# Editing a minibinder against methylated-DNA--protein-cysteine methyltransferase

The target is methylated-DNA--protein-cysteine methyltransferase.

Target sequence: MKKVFFYDTAIGRIGIAENGAGITDLFFDEVDMPKGSVLEETELLKETAKQLKEYLEGERKNFELLLCSEGTKFQKKVWEALESIPYGETRTYKQIAEQIGNPKACRAVGMANNKNPISIIIPCHRVIGSNGRLVGYGGGIEMKKKLIDIENQPSKMSQI

Starting binder sequence: MALKIFSKYLTKAEMALAIEYLSANTMRQFFRRIKRAKNPRQRRKIFRALKKLVKRNMRRKARQ

Here is the predicted structure of the unmutated complex.
């Protein structure tokens, strides 16, 4: 049974879910709330929201959270590859396909990227088209651009 | 306590890496979850989540 809580953030209201082992979902629309879940703020959900808010304010570059993504073996392989993309960097869908050992799977990688259950924390926004254009994102193209812009701004410490 | 549970699911090397690469807050949260776990299947999921987090933090440091 998943536990869900909602948080108001700089990017709007978001839902975060966990299954007792780790974070399973981060979603932007209440229709994406996991079926059969219960509304209960856990210590992991609270910590996740704290880290997310720090990230959105430019104060955190990396998440340190227990994750338990659910999906096919191929999807998990793609999402794990996304987790390897450093803050402030991007990769093409082709580069991810090559990294997972299946260089011909660009379309399937794109579909797996769009099915990312834990948006932002698994950084699907860091994957772009080969021409540098933003394509497809569960939270919308404007959200993807906003997240990339956050990661490209100078840190408050570096501005001094 | 939870150290005996760790040795059942982690090698000594894996435990040393977790201590080195994870914050004290993360280890406390992990510890509480292991203590609350109701069955071996849930424990395995929690340990898998920990190992993946350790691996992720190690990769980040190796790129510096």
């Amino acid at each position: 049974m998943k536990k869900v809580f909602f948080y108001d953030t700089a990017i709007g209201r978001i839902g975060i879910a966990e299954n007792g082992a780790g974070i399973t979902d981060l979603f932007f629309d209440e229709v994406d709330m996991p079926k059969g879940s219960v509304l209960e703020e856990t210590e992991l959900l609270k910590e996740t929201a704290k880290q997310l808010k720090e990230y959105l304010e430019g104060e955190r570059k990396n998440f340190e959270l227990l994750l338990c993504s659910e999906g096919t073996k191929f999807q998990k392989k793609v999402w794990e590859a996304l987790e390897s993309i450093p803050y402030g960097e991007t990769r093409t869908y082709k580069q991810i396909a090559e990294q997972i050992g299946n260089p011909k799977a660009c379309r399937a990688v794109g579909m797996a990227n769009n099915k990312n259950p834990i948006s932002i924390i698994i950084p699907c926004h860091r994957v772009i088209g080969s021409n540098g254009r933003l394509v497809g994102y569960g939270g919308g193209i404007e959200m993807k651009k906003k997240l990339i812009d956050i990661e490209n701004q100078p840190s408050k410490m570096s501005q001094i | 306590m939870a150290l005996k549970i760790f040795s059942k699911y982690l090698t000594k090397a894996e435990m040393a890496l977790a201590i080195e690469y994870l914050s004290a807050n993360t280890m406390r949260q992990f510890f509480r979850r292991i203590k609350r776990a109701k069955n071996p299947r849930q424990r395995r999921k929690i340990f898998r989540a920990l190992k993946k987090l350790v691996k992720r933090n190690m990769r980040r440091k190796a790129r510096q």

All structures and binding changes described here are computational predictions, not measurements.

## The loop before helix 3 and its neighbors

Step 1. Incorporating L22N into the starting binder is predicted to reduce affinity sharply. The binder's L22 lies in a loop and only grazes target E64, yet with asparagine there the binder has no reliable placement. So faint a contact cannot explain the loss, though the loop may need a nonpolar residue here. The starting design remains the current lead.

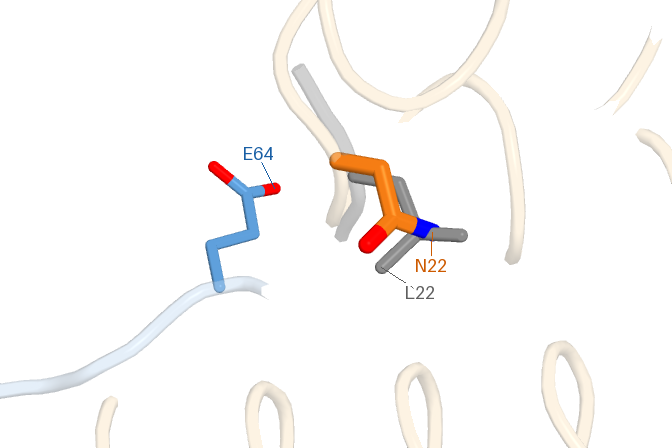
L22N near target E64, with the old side chain gray, the new one orange and target residues blue, as in all the close-ups. These views use one predicted model apiece and draw its polar contacts as dashes; the description keeps to bonds found in a majority of the models.

Step 2. Under S23Y/Q29Y, predicted binding is severely impaired. In the current lead, loop residue S23 hydrogen bonds to target E64 through both backbone and side chain, while Q29 in helix 3 rests against target E43 and L44. The variant has no dependable binding mode. The aromatic rings may crowd the interface, but neither edit can be blamed individually, and both are dropped.

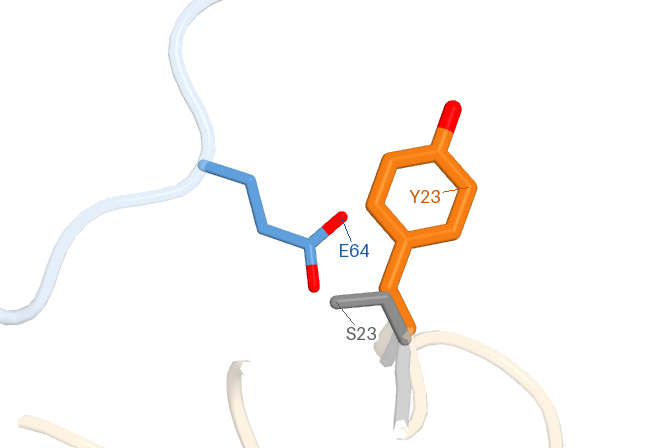
S23Y near target E64, with the variant laid onto the earlier design's pose.

Step 3. Given F30L, modelled binding stays about level. F30, in helix 3, only brushes target L66, and leucine makes no lasting contact. Binder Q29 and K45 pick up contacts with target E47 and A21, while binder L50 loses target L66. The ring appears to contribute little, and the current lead is unchanged.

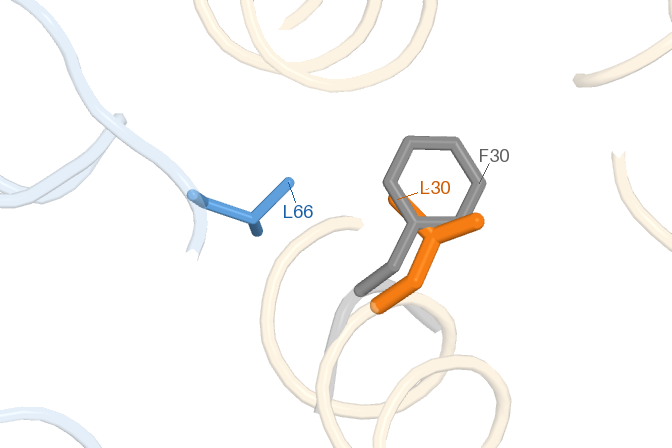
F30L near target L66.

Step 4. The L22V variant is expected to associate far more readily than the current lead. Valine grazes target E64 just as leucine does. Elsewhere, binder R56 gains contact with target L67, T26 loses its hydrogen bond to target E64, and L50 loses contact with target L66. These shifts do not readily explain the gain, but a compact, branched, nonpolar residue may set the loop more favorably. L22V becomes the current lead.

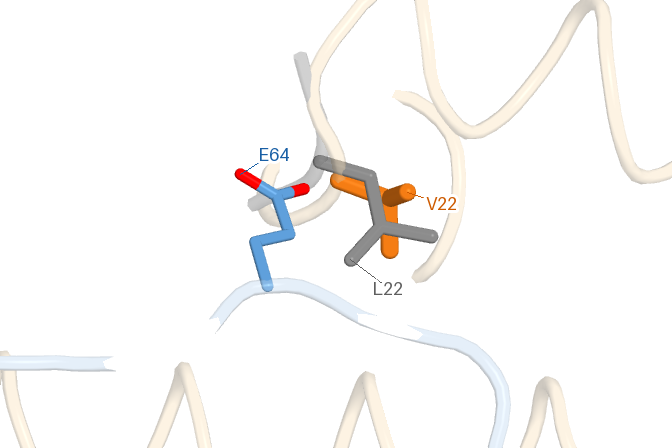
L22V near target E64.

Step 5. Relative to the current lead, S23K makes a poorer predicted binder. Lysine keeps the backbone hydrogen bond to target E64, but merely leans on that residue where serine's hydroxyl bonded to it. It also brings a positive charge near the target's R60. The lost bond and the repulsion probably both count, and S23 stays.

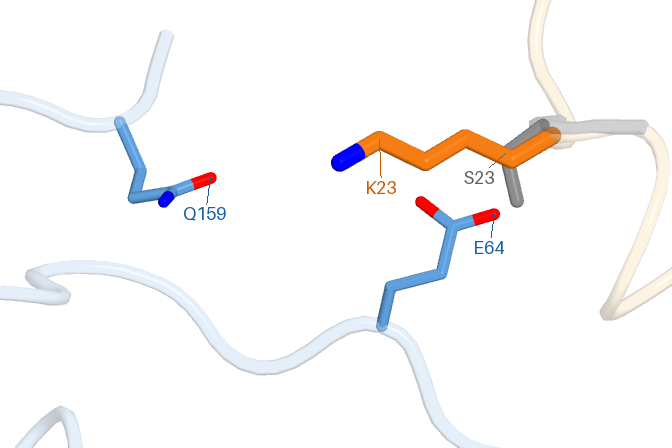
S23K with target E64 and Q159.

## The faces of helices 3 and 4

Step 6. R60E renders the binder much less sticky toward the target in the prediction. The binder's own R60, in helix 4, lies against target N62 and hydrogen bonds to it and to the backbone of target F63. With glutamate, no credible complex emerges. A carboxylate cannot donate hydrogen bonds as arginine does, and this acidic target surface may repel it. R60 is kept.

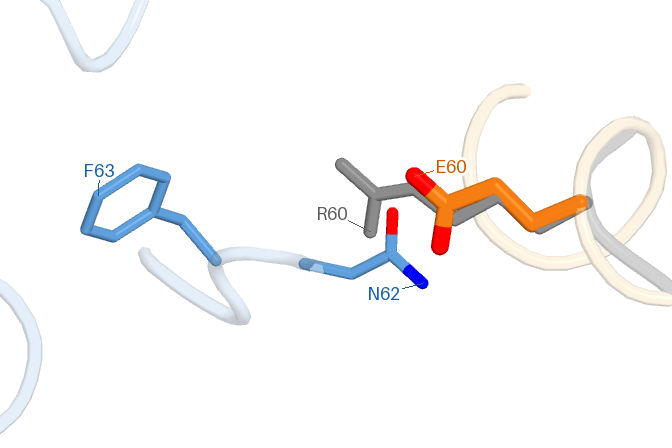
R60E near target N62 and F63, with the variant laid onto the earlier design's pose.

Step 7. Incorporating R33N is predicted to cut affinity steeply. From helix 3, R33 forms a salt bridge with target E18, hydrogen bonds to the backbone of target G20 and lies against target L44. The asparagine variant cannot be placed with confidence, perhaps because the side chain is too short to reach the target's G20 loop. The edit is discarded.

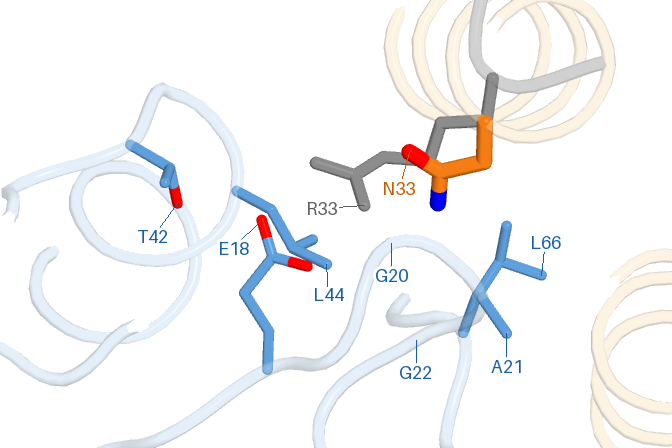
R33N with target E18, G20, A21 and L44 among the surrounding residues.

Step 8. Computed binding under L53Q is greatly impaired. L53, in helix 4, sits against target E64. Glutamine keeps that contact and adds a hydrogen bond to the backbone of target L65. Binder N25 and N57 also gain hydrogen bonds, to target E47 and E64 respectively. The added contacts do not account for the result, but burying an amide in place of leucine may cost more than they repay. L53 stays.

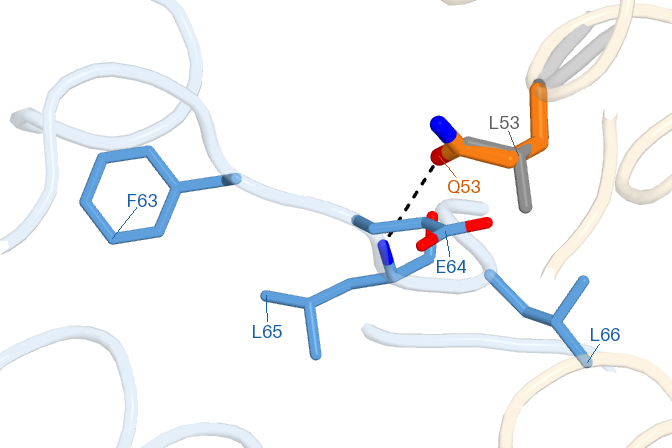
L53Q beside target F63, E64, L65 and L66.

Step 9. Given T26R, predicted binding drops heavily. T26, in helix 3, nestles against target E64 and L66, and the arginine variant finds no convincing position on the target. Although nearby glutamates could complement a positive charge, the space is probably too tight for so long a side chain. T26 is retained.

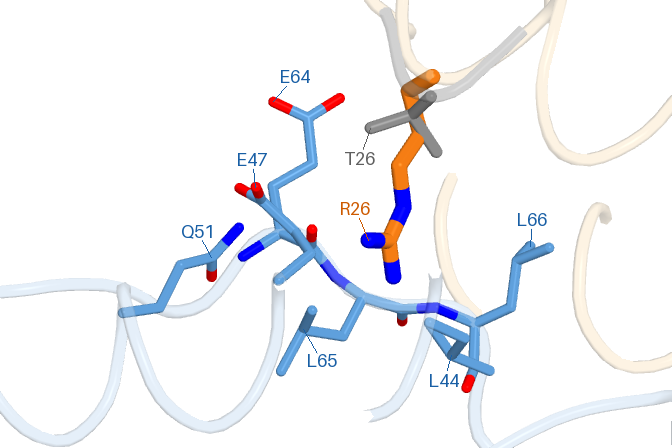
T26R among target L44, E47, E64 and L66, with the variant laid onto the earlier design's pose.

Step 10. The Q29I variant is expected to associate about as readily as the current lead. Glutamine touches target L44, whereas isoleucine lies against target E43 and E47, and binder L50 regains target L66. One set of contacts seems to substitute for another, suggesting that this helix 3 position does not need an amide. The edit is not carried forward.

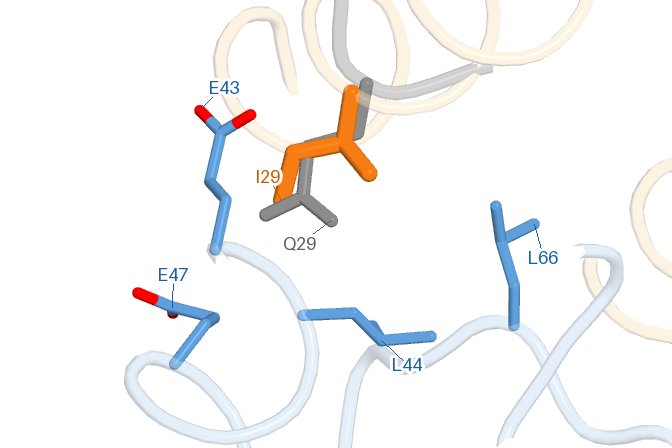
Q29I with target E43, L44, E47 and L66.

Step 11. Relative to the current lead, R33Q/R36A makes a better predicted binder. Both edits are in helix 3, and they give up the salt bridges from R33 to target E18 and from R36 to target E43. Q33 hydrogen bonds to the backbone of target G20 and A21, while A36 has no persistent partner. Binder L50 gains contact with target L66, N57 bonds to target E64, and K45 loses target C68.

Glutamine is one methylene longer than the asparagine of step 7, which may let it reach the loop backbone. Exposed salt bridges are also often worth little, since water competes for both charges. The credit cannot be divided between the edits, and the pair enters the current lead.

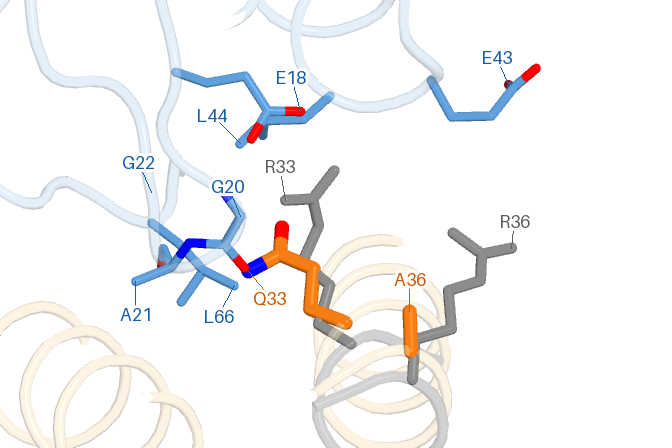
R33Q/R36A with target E18, G20, A21, E43 and L44.

Step 12. V22R/K55P leaves the binder far less sticky in the model. V22 has only its glancing contact with target E64, while K55 in helix 4 forms a salt bridge with target E80. The variant has no trustworthy docked arrangement. Proline removes that charge and tends to break helices, and arginine puts a long charged chain where valine was favored. Either could be responsible, and neither is kept.

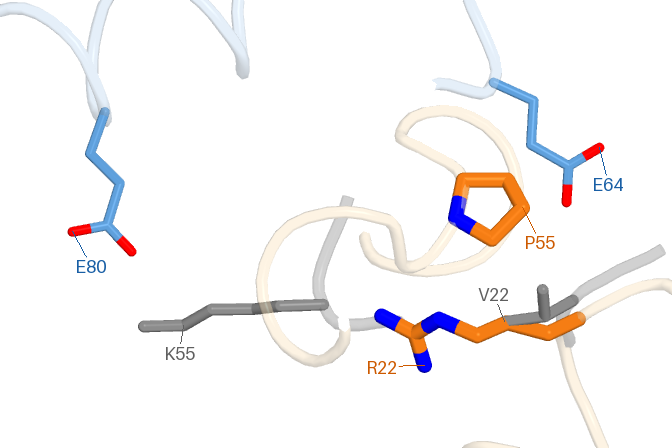
V22R/K55P near target E64 and E80, with the variant laid onto the earlier design's pose.

## Helix 4 and the margins of the interface

Step 13. Incorporating Q42N/R63F is predicted to reduce affinity. Near opposite ends of helix 4, Q42 hydrogen bonds to the backbone of target N19 and R63 rests on target P86. Neither replacement holds a steady contact. Binder K55 also loses its salt bridge to target E80, although T26 regains its bond to target E64. Asparagine may fall short, and the rigid ring may fit poorly, but the effects cannot be separated. The current lead stands.

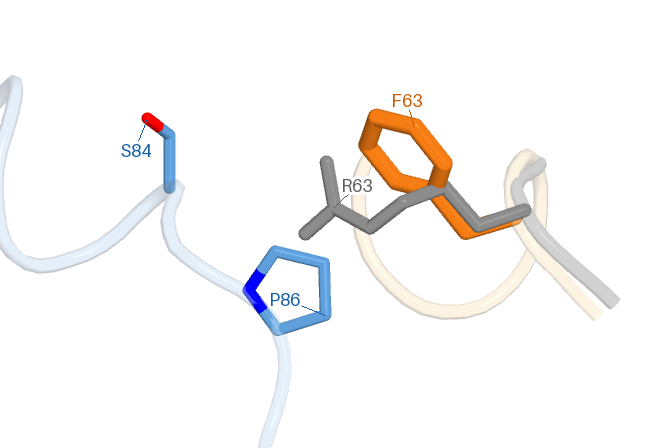
R63F near target S84 and P86.

Step 14. Under R63Q, predicted binding is improved. Glutamine preserves the contact with target P86 and adds a hydrogen bond to the backbone of target S84. Arginine makes that bond in the starting design, where it also sits near the like-charged target R91, but lacks it in the current lead. A neutral amide plausibly supplies the bond without risking repulsion. R63Q joins the current lead.

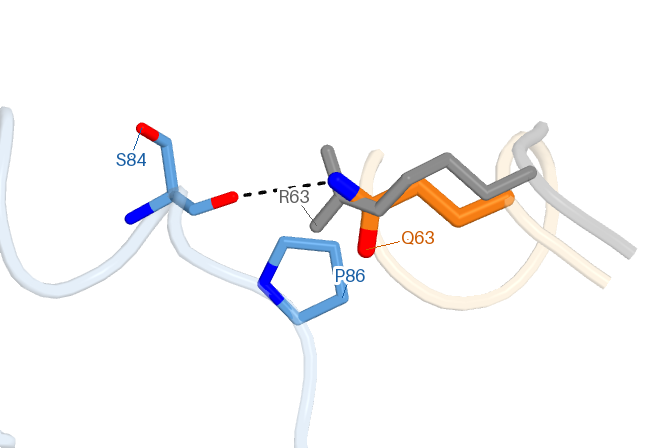
R63Q with target S84 and P86.

Step 15. Given A49N, computed binding drops. A49, midway along helix 4, fits against target L66. Asparagine instead hydrogen bonds to the backbone of target A21 and L67 and touches target C68, while binder Q33 loses its bond to A21. As in step 8, new polar contacts seem a poor exchange for a close nonpolar fit. A49 stays.

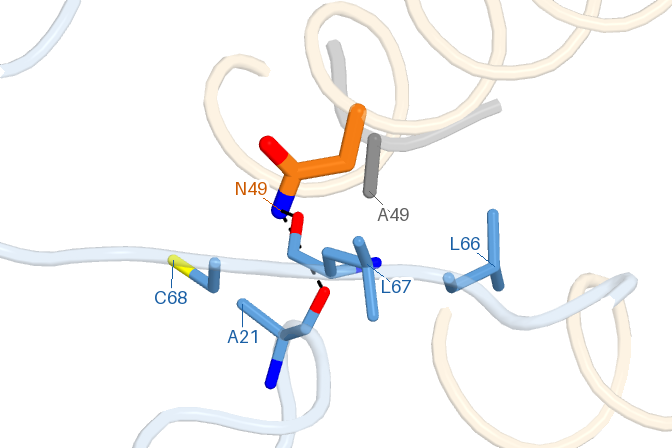
A49N among target A21, L66, L67 and C68.

Step 16. The R32Q/Q63D variant is expected to associate less readily than the current lead. R32, in helix 3, leans on target E43, a contact glutamine does not sustain. D63 only skims target S84 and P86 and loses the hydrogen bond, consistent with aspartate being shorter and unable to donate to a backbone carbonyl. Either loss may matter, and both edits are set aside.

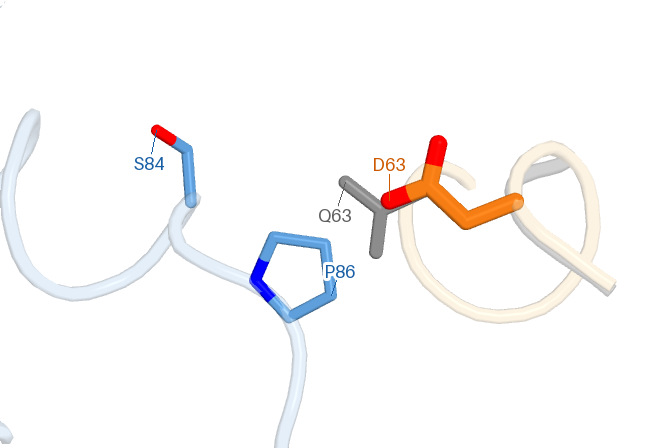
Q63D near target S84 and P86.

Step 17. Relative to the current lead, N25T makes a roughly equivalent predicted binder. Asparagine and threonine alike make only marginal contact with target E47, so this helix 3 position probably contributes little directly. N25 is retained.

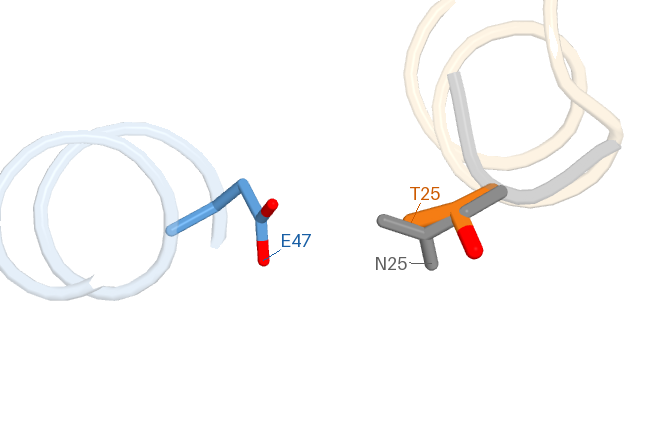
N25T near target E47.

## What the target wants from a binder

The best design overall carries L22V/R33Q/R36A/R63Q. It is predicted to bind far better than the starting design, with a confidently modelled interface.

Final binder sequence: MALKIFSKYLTKAEMALAIEYVSANTMRQFFRQIKAAKNPRQRRKIFRALKKLVKRNMRRKAQQ

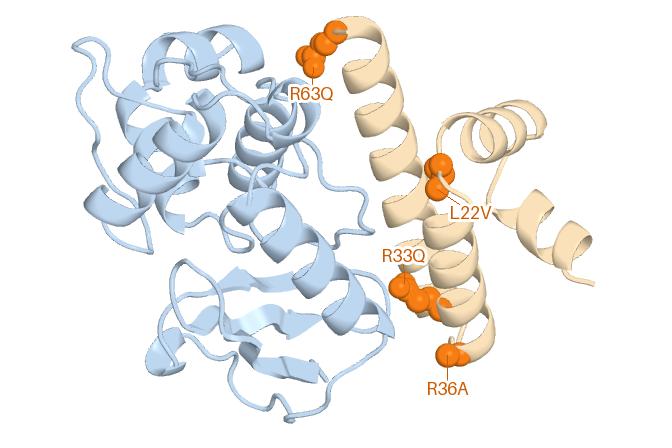
The whole final complex, with the target pale blue, the binder pale orange and side chains that differ from the start as orange spheres.

Around target E64 and L66, the predictions favor a close fit by small or nonpolar binder residues: S23 to hydrogen bond with E64, T26 and L53 to lie against it, and A49 and L50 to cover L66. Just beside this patch, position 22 does best with valine, despite hardly touching the target.

Farther out, the predictions favor side chains long enough to donate hydrogen bonds to the target's backbone. Binder Q33 reaches G20 and A21, Q42 reaches N19, R60 reaches F63, and Q63 reaches S84. Binder R56, never edited, bonds to the L65 backbone and pairs with E83. The salt bridges from positions 33 and 36 appear dispensable, and positions 25, 29 and 30 tolerate T, I and L respectively.

The predictions disfavor long positive side chains at 23 and 26, asparagine at 22 or 33, a negative charge at 60, and amides at 49 or 53, even when these add hydrogen bonds. Proline at 55, arginine at 22, tyrosine at 23 or 29, and phenylalanine or aspartate at 63 are also suspect, though each appears only alongside another edit.